# Antibody Fv design against a bacterial XRE family transcriptional regulator

Target sequence: MAAESAKELRALGEAIRAGRKTLGLSQEDFAERCDVHRTYVGQVERGEKNISFTNVLRIARAIGQKPSVLLGKAGL

Starting Fv, with each chain numbered sequentially: VH: QITLKESGPTLVKPTQTLTLTCTFSGFSPDPYFEIDSWIRQPPGKALEWLALIDFKGFKYNNPSLKSRLTVTKDTSKNQVVLTMTNMDPVDTATYYCARALEGFSLKYWGQGTLVTVSS VL: DIQMTQSPSSLSTSVGDRVTITCRASQGITIYLAWYQQKPGKAPKLLIYEASKLHSGVASRFSGSGSGTDFTFTISSLQPEDVATYFCQQFYRMRWTFGQGTKLEIK

This is the structural model for those sequences.
């Protein structure tokens, strides 16, 4: 993970976790909904992964939010 | 012009199965985050959510109705279908289909169809 | 599991008055709360989504606020065309839950 993006990735991860919890889904169920591996969801939520734009789009769809809204909740 | 229209029988006998179809038109073919839902309202009473299906086909039913509900979606026909088994007079209500977008709010509603359950 | 308790169940007031309606969720806890207006024989109409966001084309006299379990809907200055029943609705854990409604009348 690039050190200069760690704060932003943690904030995005927290916004994603909040969205998942609102849906009432486990990380495993959410990973299936996003078409990603379950360990990836955990890493993203903790800000440990340099998430691709494509995966930001997938996650936003899975949460039912526009990507701009999800990023806004993360302060981005 | 965006529209949702419910179609199906308006009179059903107790124990029969109700099938309602919602036809969507005028929507963009890119269903970024659409959740389609069935809601009912008995005369003079509150709205009750029945079931949902999202653009990926994940389905959730109101647990109070257990396994009586089935929802399916045919994107090629722009249709969502509700099936409700073992109808009873207490199920008499106006049935609405609706579509939720961002924020999980039901932005688009059909005009509703009254289904009466009686012998 | 979530129960929505809406207050008051009915309200009669004058044109120009400020109207306040509340919803309380039995448990927790999201901004995914919406407010709808329903006139007799019609489908509900979305007014407010995500607790406080005004839906496109809705008059600015309508507003919403709140978070957690307590939410408020306000009409800043009641107009004759606002006579209707108002419902709150929460989305949480892949379920929609509706309040029982508030019937608003003039005088």
């Amino acid at each position: 993970m690039a050190a200069e993006s760690a704060k932003e990735l943690r904030a995005l991860g927290e916004a994603i976790r909040a969205g998942r919890k609102t849906l009432g889904l486990s990380q495993e169920d959410f990973a299936e909904r996003c078409d990603v591996h379950r360990t990836y969801v955990g890493q993203v939520e903790r800000g440990e992964k340099n998430i691709s734009f494509t995966n930001v789009l997938r996650i936003a769809r899975a949460i039912g939010q526009k990507p701009s809204v999800l990023l806004g909740k993360a302060g981005l | 012009q965006i529209t949702l229209k419910e179609s199906g029988p308006t009179l059903v006998k107790p124990t029969q199965t109700l099938t309602l179809t919602c036809t969507f038109s005028g929507f963009s073919p890119d269903p970024y985050f659409e959740i389609d839902s069935w809601i009912r309202q008995p005369p003079g009473k509150a709205l009750e959510w029945l079931a949902l299906i999202d653009f990926k086909g994940f389905k959730y039913n109101n647990p109070s109705l257990k396994s009586r509900l089935t929802v399916t979606k045919d994107t090629s026909k722009n249709q969502v279908v509700l099936t409700m088994t073992n109808m009873d007079p207490v199920d008499t209500a106006t049935y609405y289909c609706a579509r939720a977008l961002e924020g999980f709010s039901l932005k688009y509603w059909g005009q509703g169809t009254l289904v009466t359950v009686s012998s | 599991d979530i129960q929505m308790t809406q207050s008051p169940s009915s309200l009669s007031t004058s044109v120009g008055d400020r109207v306040t309606i509340t919803c309380r969720a039995s448990q927790g806890i999201t901004i995914y709360l919406a407010w709808y207006q329903q006139k007799p024989g019609k489908a509900p109409k979305l007014l407010i989504y995500e607790a406080s966001k005004l839906h496109s084309g809705v008059a600015s006299r309508f507003s919403g606020s709140g978070s957690g379990t307590d939410f408020t809907f306000t009409i800043s200055s009641l107009q004759p065309e606002d006579v209707a029943t108002y419902f709150c609705q929460q989305f949480y854990r892949m379920r929609w839950t509706f309040g029982q409604g508030t019937k608003l009348e003039i005088k």

All structures and effects described here are computed predictions, with no binding measured.

## Light-chain Y92->R

Predicted affinity decreases sharply with light-chain Y92->R. The tyrosine lies against target T22, and with arginine the Fv has no reliable placement. A flexible, charged side chain may be a poor substitute for the ring. The starting design remains the reference.

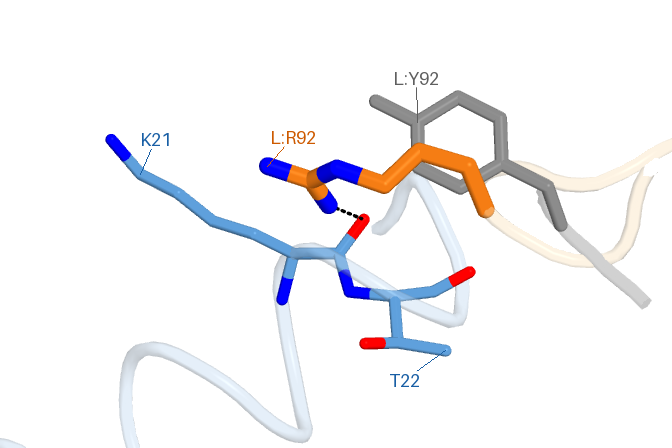
Light-chain Y92->R near target K21 and T22, with the old side chain gray, the new one orange and target residues blue. Here and below, any dashes link polar atoms that lie close in one sampled model; only those that persist from model to model count as bonds in the text.

## Heavy-chain G57->D and F58->Y, light-chain R93->K

These mutations decrease predicted affinity. In the reference, heavy-chain G57 has no steady contact, heavy-chain F58 rests on target R33, and light-chain R93 meets target G24 and shares a backbone hydrogen bond with target T22. The variant's binding geometry is uncertain, leaving the cause open.

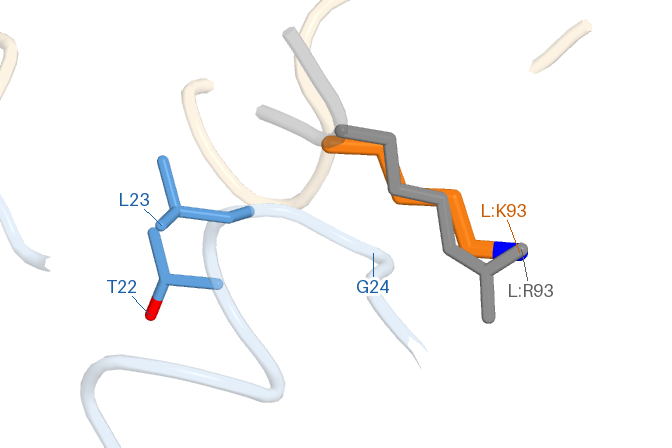
Light-chain R93->K beside target T22, L23 and G24.

## Heavy-chain Y32->F, light-chain Y92->D and R93->K

A large decrease in predicted affinity follows. The original side chains touch target R61, T22 and G24, respectively, and the variant cannot be placed reliably. Again a charge replaces the light-chain Y92 ring, a plausible but unisolated cause.

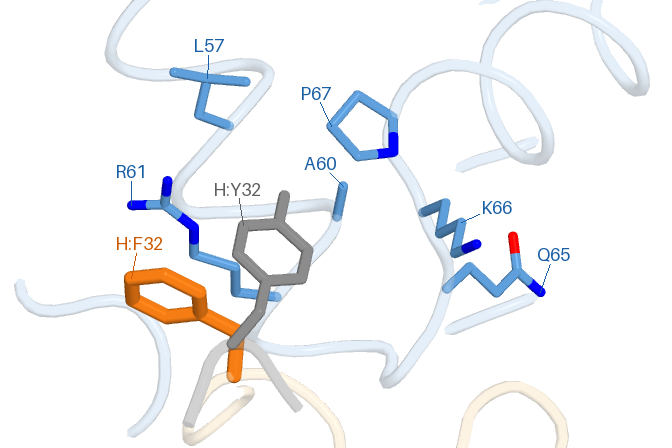
Heavy-chain Y32->F near target A60, R61 and P67.

## Heavy-chain Y32->F, light-chain R93->N and W96->Y

This combination increases predicted affinity. Where tyrosine meets only target R61, heavy-chain F32 packs against target A60, R61 and P67, and its backbone hydrogen-bonds to R61. Losing the hydroxyl may let the ring settle onto this largely nonpolar patch.

Light-chain N93 shifts the backbone hydrogen bond from target T22 to L23 and gives up the G24 contact. Light-chain Y92 leaves target T22, and neither residue at light-chain 96 makes steady contact. The contributions cannot be separated, and all three mutations enter the reference.

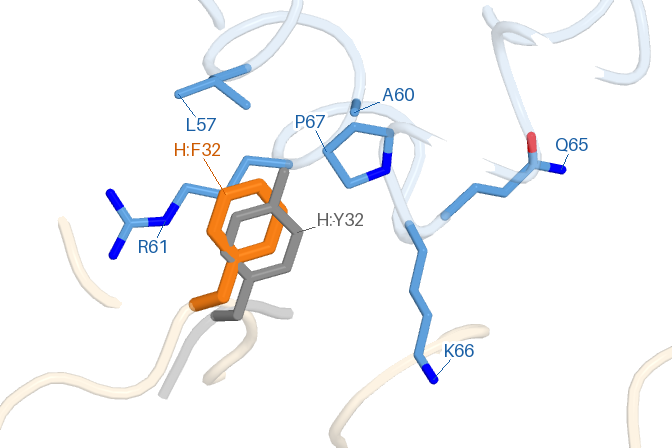
Heavy-chain Y32->F among target L57, A60, R61 and P67.

## Heavy-chain D30->G

Heavy-chain D30->G greatly decreases predicted affinity and leaves no dependable pose. The aspartate has no steady target partner, so contacts do not explain this. Glycine might loosen CDR-H1, the loop carrying heavy-chain F32 and F33.

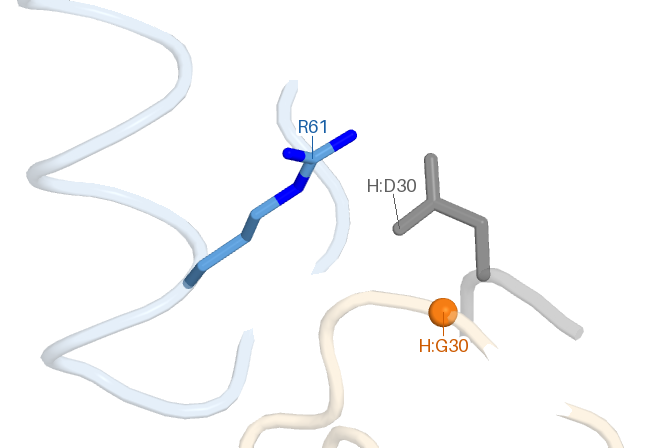
Heavy-chain D30->G with target R61.

## Heavy-chain I35->F, light-chain T30->F and Y32->S

Predicted affinity decreases with this set. Heavy-chain F35 reaches target R33 and G64, where isoleucine only grazes R33. Light-chain F30 trades a hydrogen bond to the target T22 backbone for packing on K21, while light-chain S32 bonds to that backbone but loses the ring's contact with T22 and L23.

Elsewhere, heavy-chain F104 leaves target I63, and light-chain K53 approaches the like-charged target K73. Such costs may outweigh the new contacts.

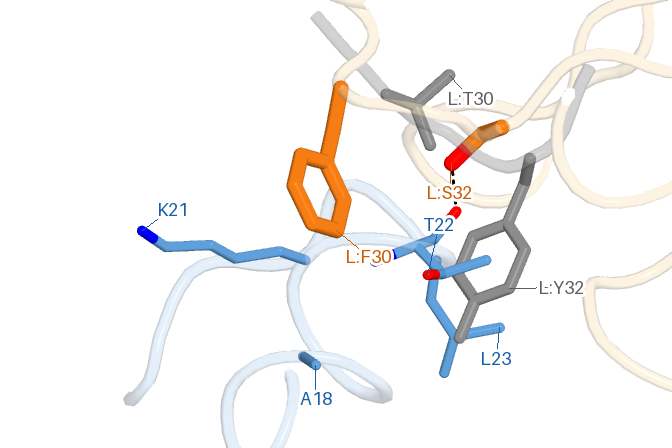
Light-chain Y32->S and T30->F near target K21, T22 and L23, with the old binder overlaid on the new pose.

## Heavy-chain F33->I

With heavy-chain F33->I, predicted affinity decreases. Phenylalanine spans target R61 and G64, whereas isoleucine meets G64 and Q65, and light-chain M94 also loses target L25. A flat ring probably suits the arginine better than a branched side chain does.

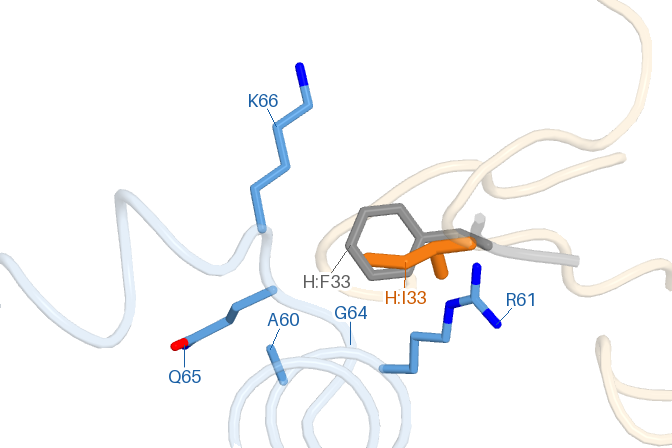
Heavy-chain F33->I beside target R61, G64 and Q65.

## Heavy-chain G103->Y

Heavy-chain G103->Y decreases predicted affinity. The backbone hydrogen bond with target G64 survives, so the contacts offer no explanation. CDR-H3 may prefer glycine's small size or conformational freedom.

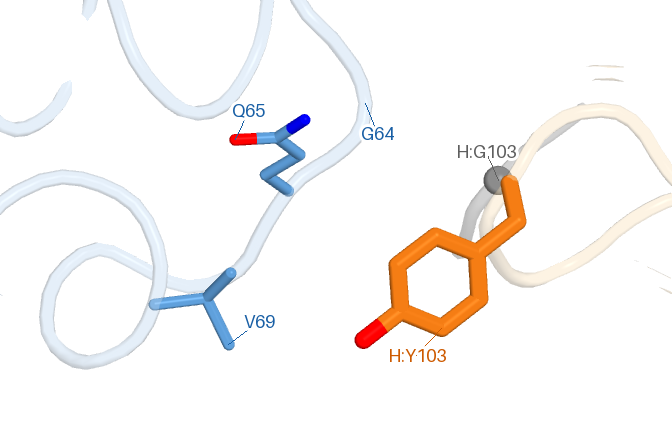
Heavy-chain G103->Y near target G64, Q65 and V69.

## Heavy-chain D54->Y

Predicted affinity decreases steeply with heavy-chain D54->Y. Aspartate forms a salt bridge with target R33, and the variant has no well-defined complex. Lost charge pairing, added bulk or both are likely responsible.

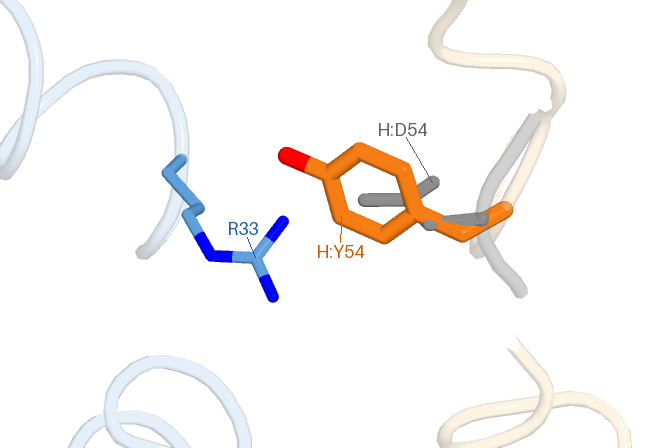
Heavy-chain D54->Y beside target R33, with the variant overlaid on the earlier pose.

## Heavy-chain P31->L, G103->R and F104->Y

Together these greatly decrease predicted affinity, and the pose becomes uncertain. In the reference, heavy-chain P31 lacks steady contact, G103 bonds to the target G64 backbone, and F104 sits against target L23, I63 and G64. A hydroxyl may be unwelcome on that hydrophobic surface, though either accompanying mutation could distort a loop.

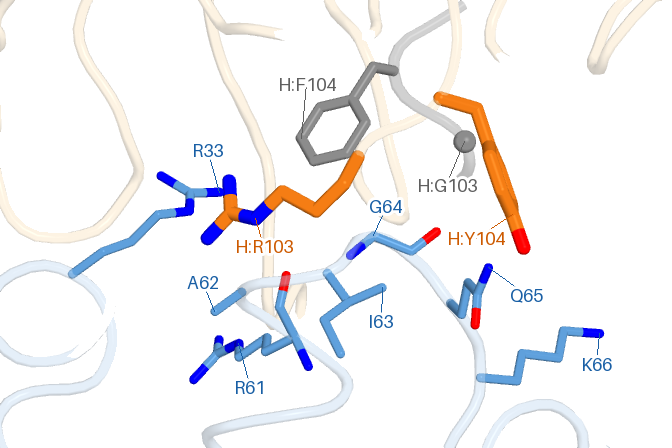
Heavy-chain F104->Y and G103->R near target I63 and G64, overlaid on the earlier pose.

## Heavy-chain F33->E and F55->V, light-chain M94->V

The result is a large decrease in predicted affinity, with no trustworthy placement. Both heavy-chain rings lean on target R61 in the reference, and light-chain M94 reaches target L25 and R33. The shorter valines probably cannot cover those surfaces, and glutamate's opposite charge to R61 does not rescue the combination.

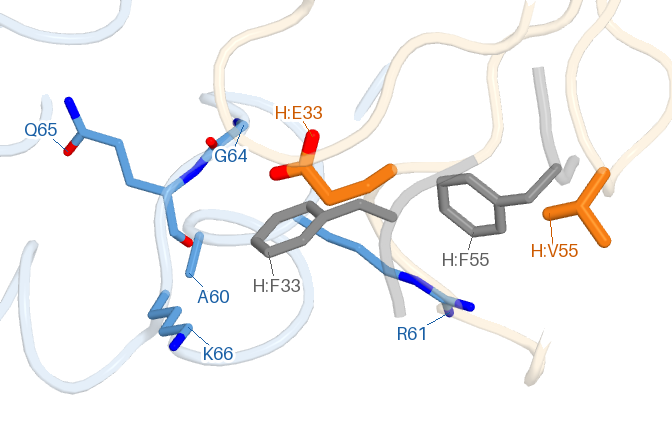
Heavy-chain F33->E and F55->V near target R61 and G64, overlaid on the earlier pose.

## Heavy-chain F32->Y, F33->Y and F55->Y

Adding these hydroxyls decreases predicted affinity. Heavy-chain Y32 and Y33 keep only target R61, losing A60, P67 and G64 between them. Heavy-chain Y55 has no steady contact, and heavy-chain F58 leaves target R33. The more polar rings seem to fit less closely as a group.

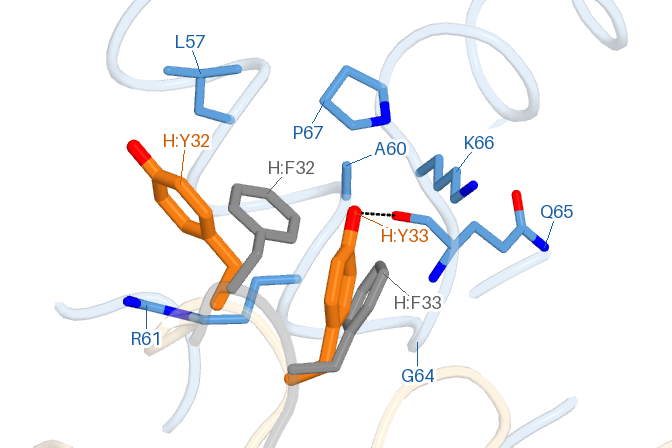
Heavy-chain F32->Y and F33->Y around target A60, R61, G64 and P67.

## Heavy-chain F55->Y and F58->Y, light-chain I29->N

Here predicted affinity increases. Heavy-chain Y55 keeps the contact with target R61, while heavy-chain Y58 goes from packing on target R33 to brushing E32 and R33. Light-chain 29 only skims target K21 and T22, before and after. These contacts do not explain the gain, but they suggest the previous variant's loss owes more to its CDR-H1 tyrosines. All three mutations carry forward.

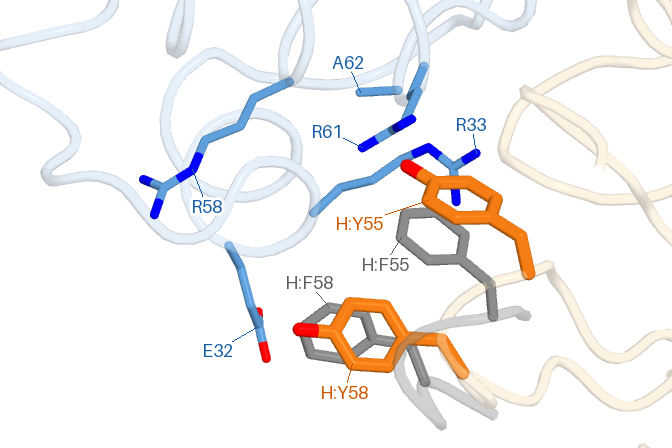
Heavy-chain F55->Y and F58->Y with target E32, R33 and R61.

## Heavy-chain F32->H and F33->E, light-chain Y32->H

Predicted affinity decreases markedly. Heavy-chain H32 retains target R61 but loses A60 and P67, and heavy-chain E33 makes no steady contact. Light-chain H32 hydrogen-bonds to target T22 but leaves L23. Reduced nonpolar packing across both chains is a likely cause.

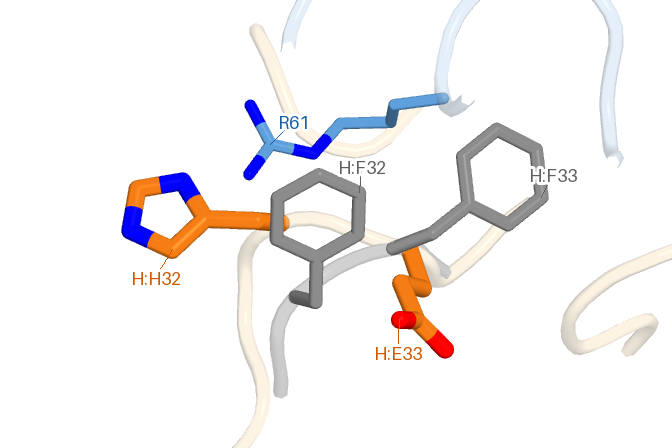
Heavy-chain F32->H and F33->E near target R61, with the old binder overlaid on the new pose.

## Heavy-chain F33->T and Y60->Q, light-chain N93->Y

This variant sharply decreases predicted affinity. Heavy-chain T33 loses target R61 and G64, and heavy-chain Q60 loses a marginal contact with target R33. Light-chain Y93 keeps its backbone bond and adds packing on target G24 and L25, but light-chain T30 releases target T22. Given the isoleucine result, the missing heavy-chain F33 ring probably contributes.

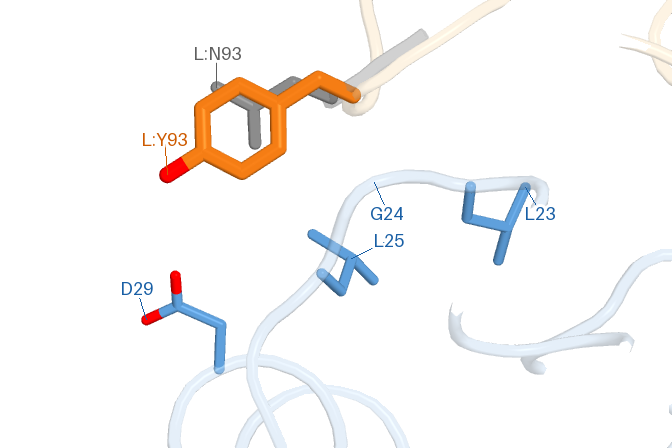
Light-chain N93->Y beside target L23, G24 and L25.

## Heavy-chain Y58->K

Heavy-chain Y58->K increases predicted affinity. Tyrosine hardly reaches target E32 and R33, whereas lysine forms a salt bridge with E32. Its long, positive side chain appears to turn a marginal position into a useful charge pair. This variant becomes the reference.

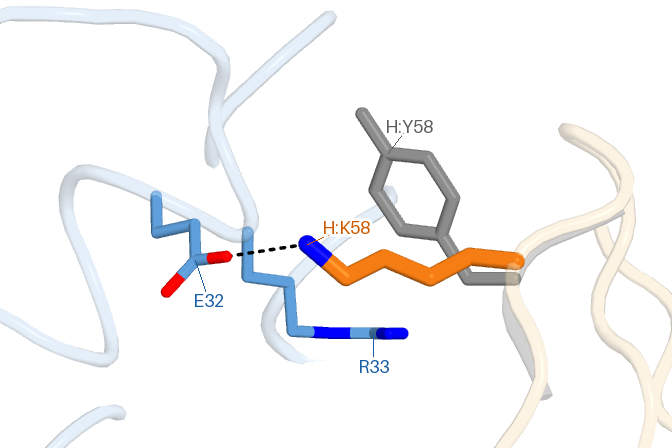
Heavy-chain Y58->K with target E32 and R33.

## Heavy-chain D54->I and F104->G, light-chain N29->T

Predicted affinity decreases greatly, and no reliable complex emerges. Isoleucine cannot keep the salt bridge to target R33, and glycine removes the ring covering target L23, I63 and G64. Either loss seems likelier to matter than the change at peripheral light-chain N29.

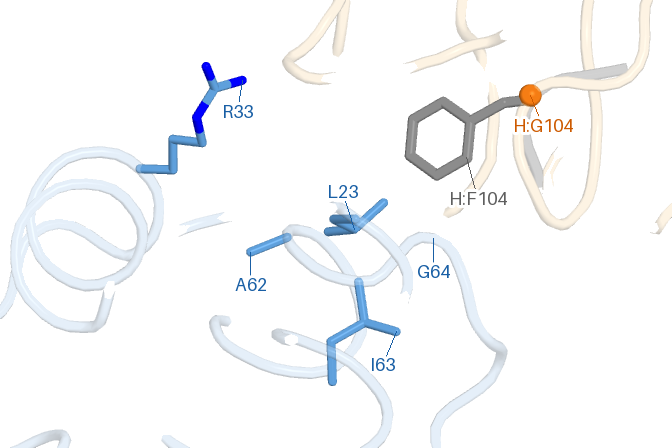
Heavy-chain F104->G near target L23, I63 and G64.

## Heavy-chain F32->E, K56->R and K58->L

Predicted affinity is essentially unchanged. Heavy-chain E32 gains a salt bridge with target R61 but loses P67. Heavy-chain R56 keeps a hydrogen bond to the target R33 backbone, while its salt bridge with target D35 gives way to packing. Heavy-chain L58 likewise swaps a salt bridge for packing on target E32 and R33. Gains and losses may cancel, and the reference stays.

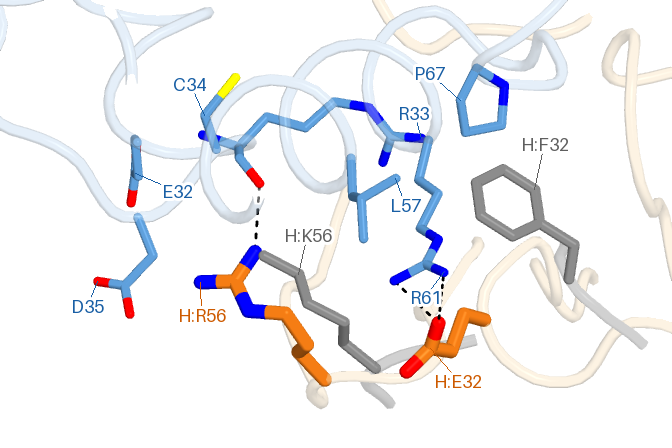
Heavy-chain K56->R and F32->E with target R33, D35 and R61.

## The resulting design and what the predictions favor

The best design is the heavy-chain Y58->K variant, with predicted affinity greatly increased over the start. Overall it carries heavy-chain Y32->F, F55->Y and F58->K, and light-chain I29->N, R93->N and W96->Y.

Final Fv: VH: QITLKESGPTLVKPTQTLTLTCTFSGFSPDPFFEIDSWIRQPPGKALEWLALIDYKGKKYNNPSLKSRLTVTKDTSKNQVVLTMTNMDPVDTATYYCARALEGFSLKYWGQGTLVTVSS VL: DIQMTQSPSSLSTSVGDRVTITCRASQGNTIYLAWYQQKPGKAPKLLIYEASKLHSGVASRFSGSGSGTDFTFTISSLQPEDVATYFCQQFYNMRYTFGQGTKLEIK

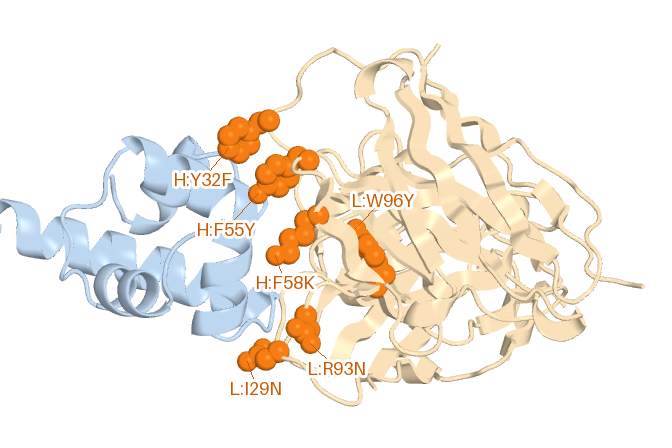
The final complex, with the target pale blue, the binder pale orange and side chains that differ from the start as orange spheres.

The predictions favor aromatic packing on two target patches. Heavy-chain F32, F33 and Y55 surround target R61, with the phenylalanines extending to P67 and G64. Heavy-chain F104 and light-chain Y32, F91 and Y92 gather around target L23, supported by hydrogen bonds from light-chain T30 and the light-chain N93 backbone.

Beside these patches, they favor complementary charges: heavy-chain D54 for target R33, heavy-chain K58 for target E32 and, though never tested alone, heavy-chain K56 for target D35.

They disfavor removing the heavy-chain F33 ring, placing a charge at light-chain 92, enlarging heavy-chain G103 or replacing heavy-chain D54. Heavy-chain D30 is also worth keeping despite its lack of steady target contact. Heavy-chain 32 has some latitude, accepting glutamate in one combination.